Side-chain substitutions in a nanobody against a LysR family regulator

A phenylalanine on a loop stands out in this binding site, which is otherwise built from helices. The target is a LysR family transcriptional regulator from Lactobacillus, and the binder is a nanobody (VHH). All structures and outcomes here are computed, and none has been checked by experiment.

Target sequence: MNFKQLNYFLVVAEEGQITSAAKRLFVGQPALSYQLKQLEEELGAKLFIRQPYGIELTEAGKKLRDYAGQILTLAKNVQTEITELDRGDSFCGHDRHGRRGSGQSQRDRDQ

Starting nanobody: QVQLQESGGGLVQPGGSLRLSCAASGSISDGYRMGWYRQAPGKQREPVAISLVLLEPGYAEPVKGRFTISRDNAQNKVYLQMNSLKPEDTAVYYCWLYDILRHPLSWGQGTQVTVSS

Computed backbone of the complex, before any changes:
């Protein structure tokens, strides 16, 4: 299970059709179908019910939709927070923290 | 609810460049899927670019290598850099965003891009 498969799964779930999802993602429909099949095989469950009018989520697909959104959000947030620490985004907080850090005698007295 | 406002359109000569901006009224999460659509006169709206979470962006074949989608969470904006513009790029450009947590798809009002001599 990887971020490509989760992104592709969510777009397919939103579009309700593999053809329109492939267009929105700018990928070939065979490549999209392959990634979704690999995801289903890894999870050991069908995620979609294929219908003449489009596709619907199975119960497993509905669960994955809910978790996939949370997984992608958390992964991106972690990446962003680490990147911002590396850039010194705490500039104002570091200056105040440095002064408050020397005030450690207050916290040490309480402990 | 996020509201979207596109800007940066205008009249430009073939081969010119424009940078479209899309300002969001609410905070843009890092997890949002975002993109641009365009609608030329007498044609249906078509996808132009998509920004995915932790994955390289996707582009329509006619714009690959010329257009670049990006975003700036600090400014709460999404951008479309359009280089080497052609008359066939003439359209109203719309930004869109889809919340990873299944909020309704949001659309902007659009900005006109006209490429002509």
């Amino acid at each position: 299970m990887n971020f490509k498969q989760l992104n592709y799964f969510l777009v397919v779930a939103e579009e309700g059709q593999i053809t329109s999802a492939a267009k929105r993602l700018f990928v070939g429909q065979p490549a999209l179908s392959y990634q979704l099949k690999q995801l289903e095989e890894e999870l050991g469950a069908k995620l979609f019910i294929r219908q003449p009018y489009g596709i619907e989520l199975t119960e497993a697909g509905k669960k994955l939709r809910d978790y996939a959104g949370q997984i992608l959000t958390l992964a991106k947030n972690v990446q962003t927070e680490i990147t911002e620490l590396d850039r010194g985004d705490s500039f104002c907080g570091h200056d105040r923290h440095g002064r408050r850090g020397s005030g450690q005698s207050q916290r040490d007295r309480d402990q | 609810q996020v509201q979207l406002q596109e800007s940066g359109g205008g009249l430009v000569q073939p081969g010119g460049s424009l940078r479209l901006s899309c300002a969001a009224s609410g905070s843009i999460s890092d997890g949002y899927r975002m993109g641009w659509y365009r609608q030329a006169p007498g044609k249906q709206r078509e996808p132009v670019a998509i920004s995915l979470v932790l994955l390289e962006p996707g582009y329509a074949e006619p714009v690959k290598g010329r257009f670049t989608i990006s975003r700036d969470n600090a400014q709460n904006k999404v951008y479309l850099q359009m280089n080497s513009l052609k008359p066939e790029d003439t359209a109203v450009y719309y930004c869109w965003l889809y919340d990873i947590l299944r909020h309704p798809l949001s659309w902007g009002q659009g900005t006109q891009v006209t490429v002509s001599s």

Numbering runs sequentially along each chain and follows no antibody scheme. The loop phenylalanine is the target's F26, which meets the binder's P47, I50 and A60. The rest of the binder's CDR2 reaches toward the target's first helix and a later one, with CDR1 and CDR3 alongside. Each trial makes a substitution in the parent, the best design so far, and is compared with it.

Trial 1. What does R102M in CDR3 do?

Result: It is expected to hurt. R102 has no lasting contact, whereas methionine lies against the target's V11, E14 and R24. Binder R33 gains a hydrogen bond to target N7, and Y98 one to R24. However, R33 loses its salt bridge to E14, and binder I50 and W96 leave target L25 and R24. The rearrangement seems to cost more than it brings, and the parent stays.

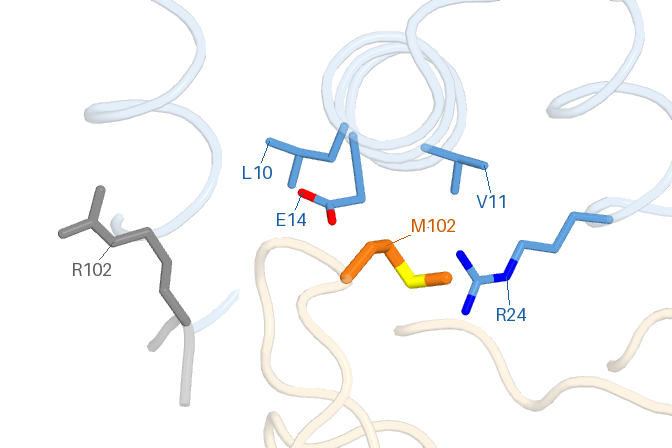
R102M near target V11, E14 and R24, with the old binder laid onto the new pose, the old side chain gray, the new one orange and target residues blue. Throughout, dashed lines are the polar contacts of just the one model drawn; the description keeps to bonds found in a majority of the models.

Trial 2. How does G31E in CDR1 fare?

Result: Predicted binding is about the same. Glycine only grazes target T73, while glutamate reaches G69 and Q70 as the pose shifts. The added contact brings no net gain, and the substitution is not kept.

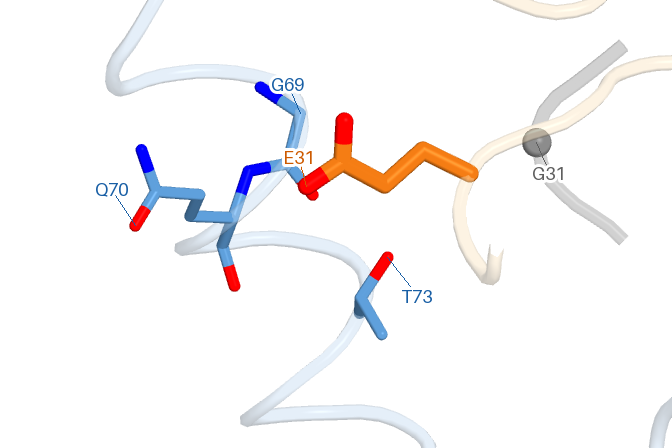
G31E with target G69, Q70 and T73.

Trial 3. What follows from L54F in CDR2?

Result: It is predicted to be tolerated. Both side chains rest against the target's F3, A75, K76 and Q79, and binder L105 picks up contact with R24. This patch apparently accepts either an aliphatic or an aromatic group. The parent keeps leucine.

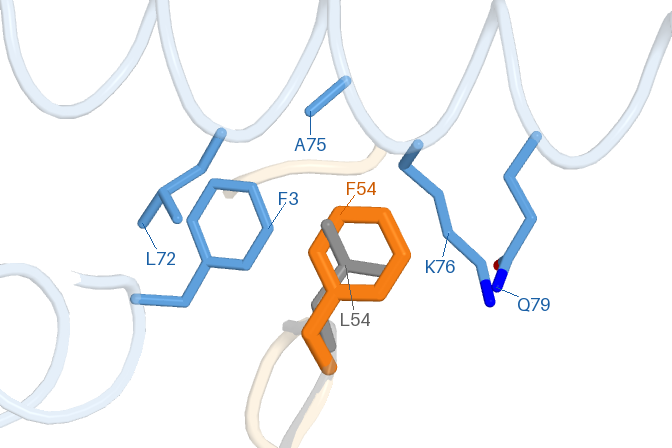
L54F among target F3, L72, A75, K76 and Q79.

Trial 4. How does the binder respond to I100P in CDR3?

Result: Little change in binding is expected. Isoleucine touches target G69, and proline touches L10 instead. One nonpolar contact may simply offset the other, and isoleucine stays.

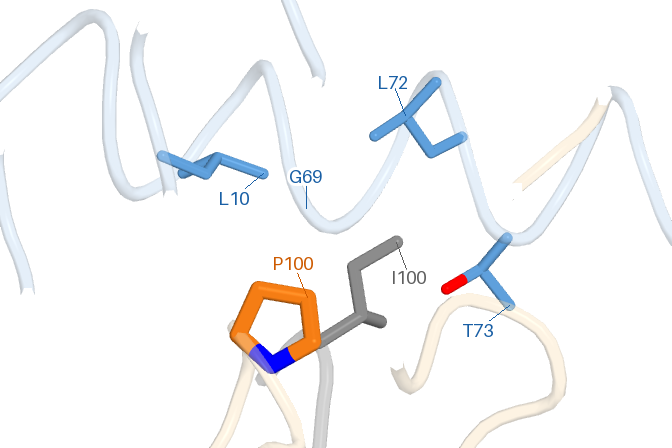
I100P with target L10, G69, L72 and T73.

Trial 5. What is the effect of L52Y in CDR2?

Result: It is predicted to be severely damaging. Leucine fits against the target's N7 and L25, but with tyrosine the binder cannot be placed reliably. The ring may be too bulky for the space, though no new contacts can be read to confirm this. The substitution is dropped.

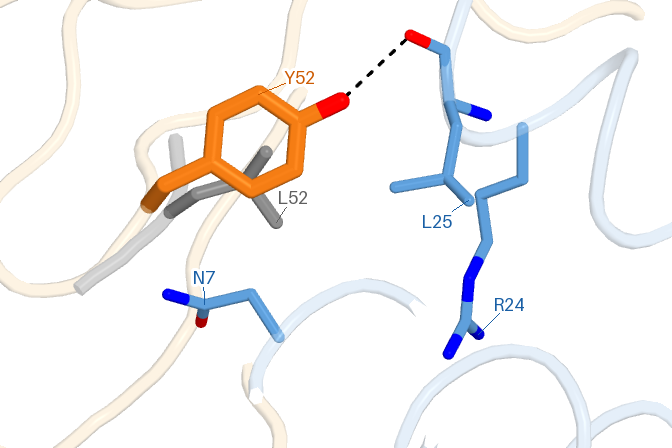
L52Y with target N7, R24 and L25.

Trial 6. What happens with I50S in CDR2?

Result: The variant is predicted to bind more weakly. Isoleucine covers target L25 and F26. Serine still meets F26 and hydrogen-bonds to the backbone of R24, but gives up L25. That bond probably cannot repay the lost hydrophobic cover, so I50 remains.

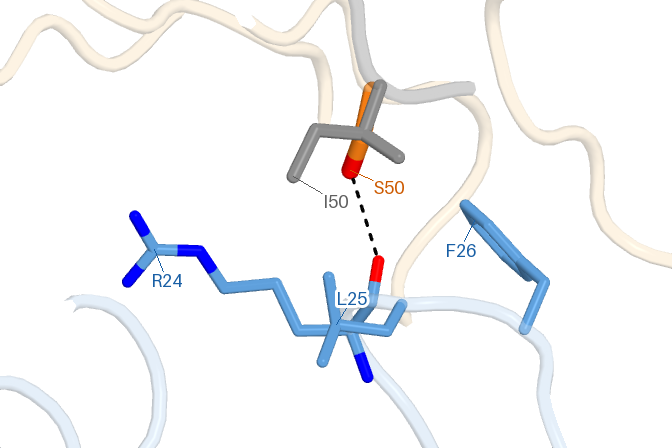
I50S beside target R24, L25 and F26.

Trial 7. How does R33K in CDR1 compare with the parent?

Result: Weaker binding is predicted. Arginine touches target L10 and forms a salt bridge with E14, while lysine touches only V11. The likely problem is a charge left beside nonpolar surface without its partner. The parent is unchanged.

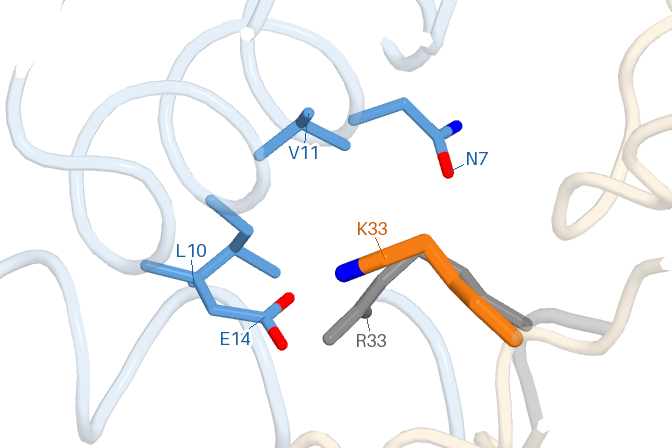
R33K with target N7, L10, V11 and E14.

Trial 8. What does G31N in CDR1 do?

Result: It is expected to be neutral. Asparagine trades glycine's faint touch on target T73 for contact with G69, and binder R33 settles against E14. As with glutamate, reaching G69 brings no clear benefit, and glycine stays.

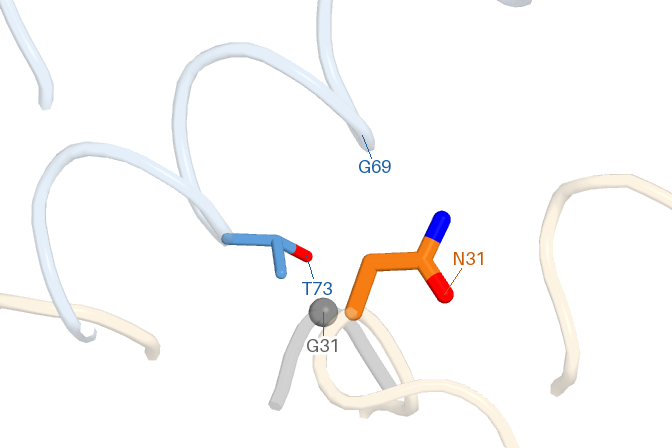
G31N near target G69 and T73, with the old binder laid onto the new pose.

Trial 9. How does L52T in CDR2 fare?

Result: It is predicted to be damaging. Threonine only brushes the target's N7 and L25, which leucine contacts fully. Together with the tyrosine result, this suggests a space that must be filled but not overfilled. Leucine is retained.

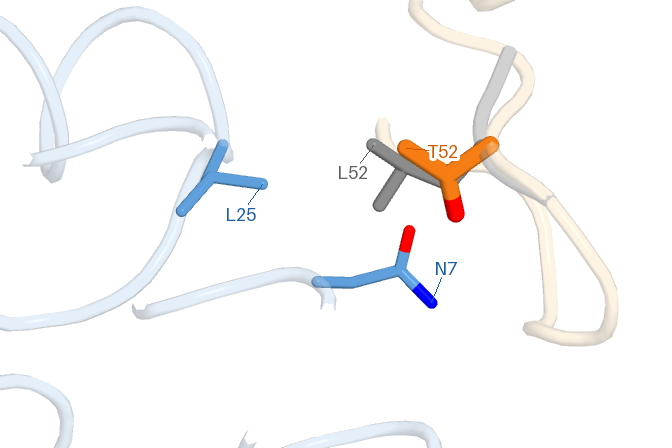
L52T with target N7 and L25.

Trial 10. What comes of D30S in CDR1?

Result: The variant is predicted to bind more tightly. Aspartate lies against target K76 without a salt bridge, whereas serine hydrogen-bonds to N77. A small neutral hydroxyl may suit this polar surface better than an unpaired carboxylate, which is costly to strip of water. D30S is carried forward in the new parent.

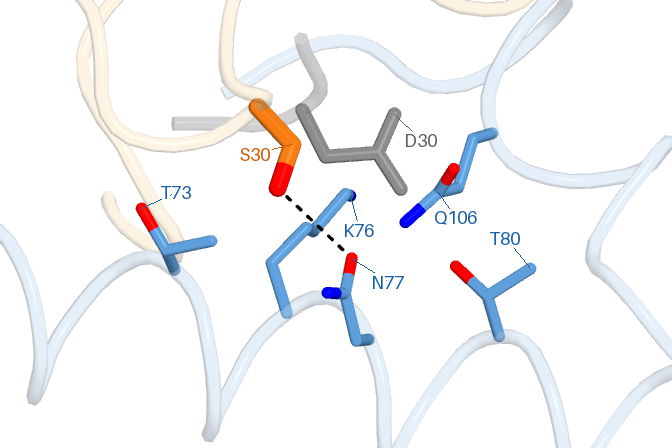
D30S with target T73, K76 and N77.

Trial 11. What is the effect of G31K in CDR1 of this parent?

Result: It is expected to hurt. Here G31 makes a backbone hydrogen bond to target T73. Lysine holds no stable contact, and the bond between binder S30 and target N77 also disappears. Lysine may unsettle this stretch of the loop, and it is not kept.

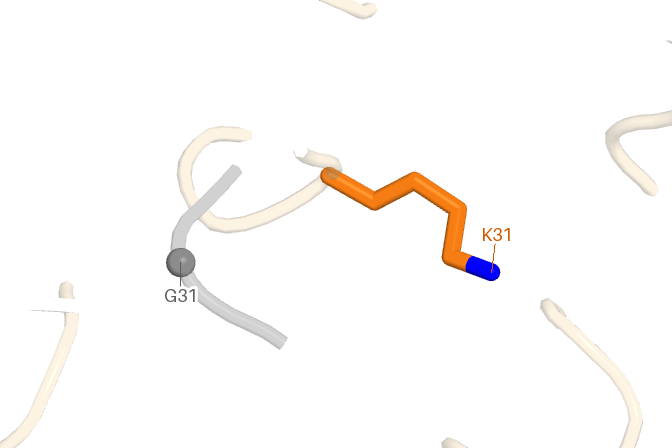
G31K, with the old binder laid onto the new pose and no target residue close enough to draw.

Trial 12. What does P104E in CDR3 do?

Result: It is predicted to be advantageous. Neither proline nor glutamate stays in touch with the target. Elsewhere, binder V53 gains contact with target K76 and H103 with R65, although framework R71 comes near the like charge of K76. Removing proline may let CDR3 settle differently, but the contacts give no direct explanation. The parent becomes D30S+P104E.

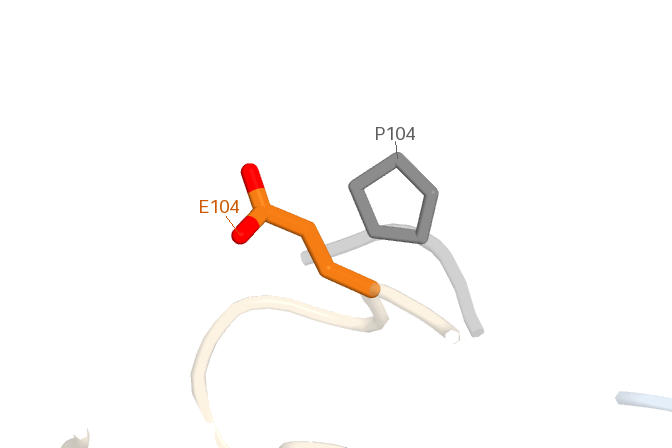
P104E, with the old binder laid onto the new pose and no target residue within drawing range.

Trial 13. How does the binder respond to L52R in CDR2?

Result: Far weaker binding is predicted. Leucine's fit against target N7 and L25 gives way to a complex with no dependable pose. A long, charged side chain plausibly suits this space no better than tyrosine does. L52 stays.

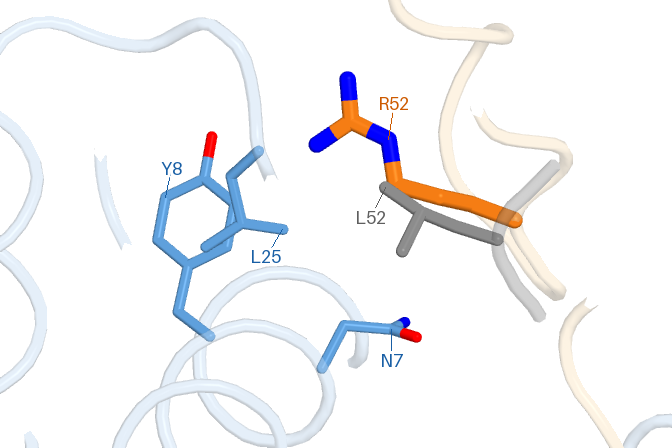
L52R near target N7, Y8 and L25, with the variant laid onto the earlier design's pose.

Trial 14. What follows from V53W in CDR2?

Result: It is expected to hurt badly. Tryptophan preserves valine's backbone hydrogen bond to target N7 and its contact with K76, but loses L72. Binder I100 also loses L72, and R71 moves away from K76. The large ring may hold the binder off the hydrophobic surface at L72, so valine is retained.

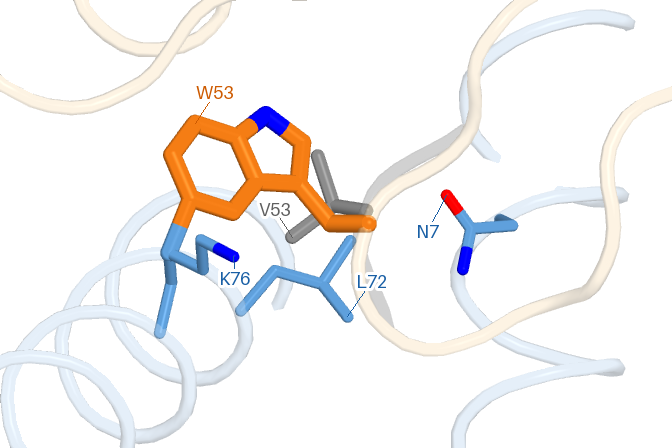
V53W with target N7, L72 and K76.

Trial 15. What happens with L55W in CDR2?

Result: It is predicted to be tolerated. Leucine touches target K4 and N7, and tryptophan only K4. Binder V53 loses contact with K76, while R71 leaves that like charge. Position 55 seems to have more room than 52 or 53, but with no gain the parent stands.

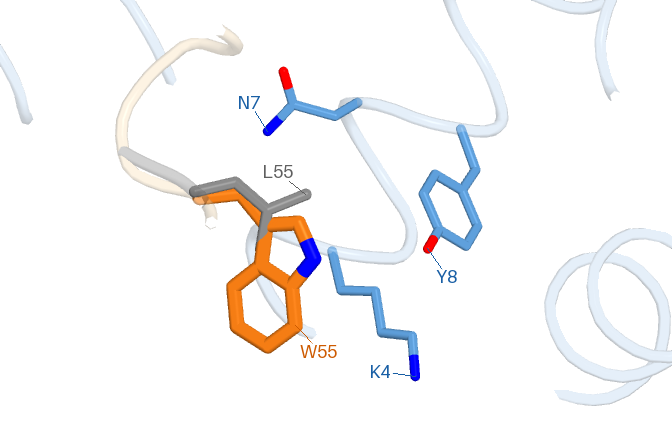
L55W with target K4, N7 and Y8.

Trial 16. How does G31K in CDR1 fare in the D30S+P104E parent?

Result: The variant is predicted to bind much more weakly. Glycine only skims target T73 here, while lysine rests against it, and binder R71 withdraws from K76. These contacts do not explain the loss. Since glutamate and asparagine are tolerated, albeit in an earlier parent, positive charge near a helix bearing K76 may matter more than size. Glycine stays.

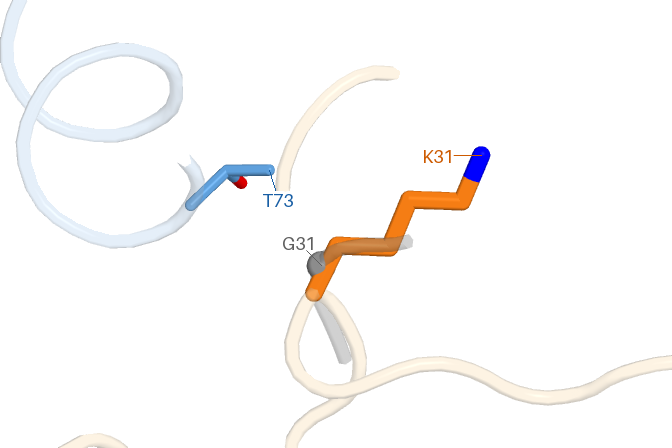
G31K beside target T73.

Trial 17. What does R33I in CDR1 do?

Result: It is expected to help. In this parent, arginine touches target V11 and forms the salt bridge with E14, whereas isoleucine only grazes N7 and V11. Binder I50 gains contact with target R24, L55 with F3 and L105 with E14, while V53 and R71 both leave K76. The benefit probably comes from closer seating of the surrounding residues. Lysine also gives up the salt bridge but keeps a charge, which may explain its opposite outcome, although the parents differ. R33I is kept.

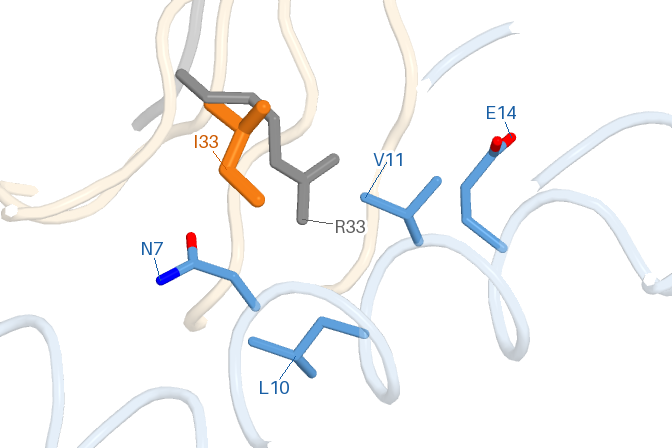
R33I with target N7, L10, V11 and E14.

The best design overall is D30S+R33I+P104E. It is predicted to bind far more tightly than the start, and its modelled interface is confident.

Final nanobody: QVQLQESGGGLVQPGGSLRLSCAASGSISSGYIMGWYRQAPGKQREPVAISLVLLEPGYAEPVKGRFTISRDNAQNKVYLQMNSLKPEDTAVYYCWLYDILRHELSWGQGTQVTVSS

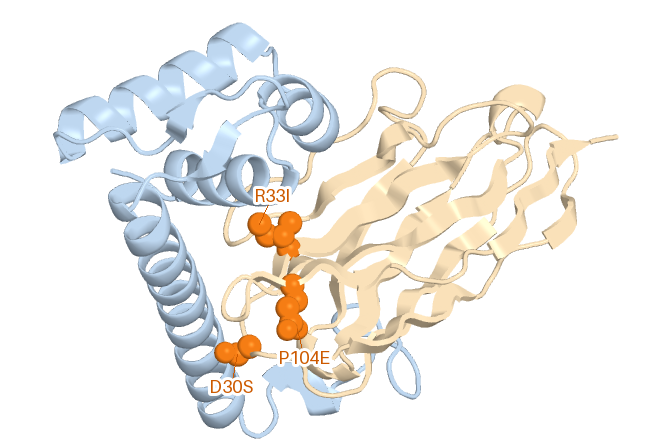
The whole final complex, with the target pale blue, the binder pale orange and the side chains that differ from the start as orange spheres.

The predictions favor a largely hydrophobic binder surface centred on CDR2. Position 52 is best served by leucine against target N7 and L25, and position 50 by a nonpolar side chain such as isoleucine over R24, L25 and F26. Position 53 favors compact valine against L72, with its backbone bonded to N7. Positions 54 and 55, near target F3, accept leucine or the aromatic residue tried at each.

Framework and CDR3 residues complete the final model. Binder P47 and A60 meet target F26, while Y37 hydrogen-bonds to R24 and W96 lies against it. Binder Y98, I100, L101 and L105 together cover target L10, E14 and the stretch from G69 to T73, and H103 hydrogen-bonds to D66. The predictions also favor serine at 30, uncharged isoleucine at 33 and glutamate at 104, though none is a main contact in the final interface.

They argue against large, charged or undersized residues at 52, tryptophan at 53, serine at 50, lysine at 31 or 33, and methionine at 102. For this target, they favor preserving the snug fit around N7, L25, F26 and L72 over adding an isolated contact or keeping the salt bridge to E14.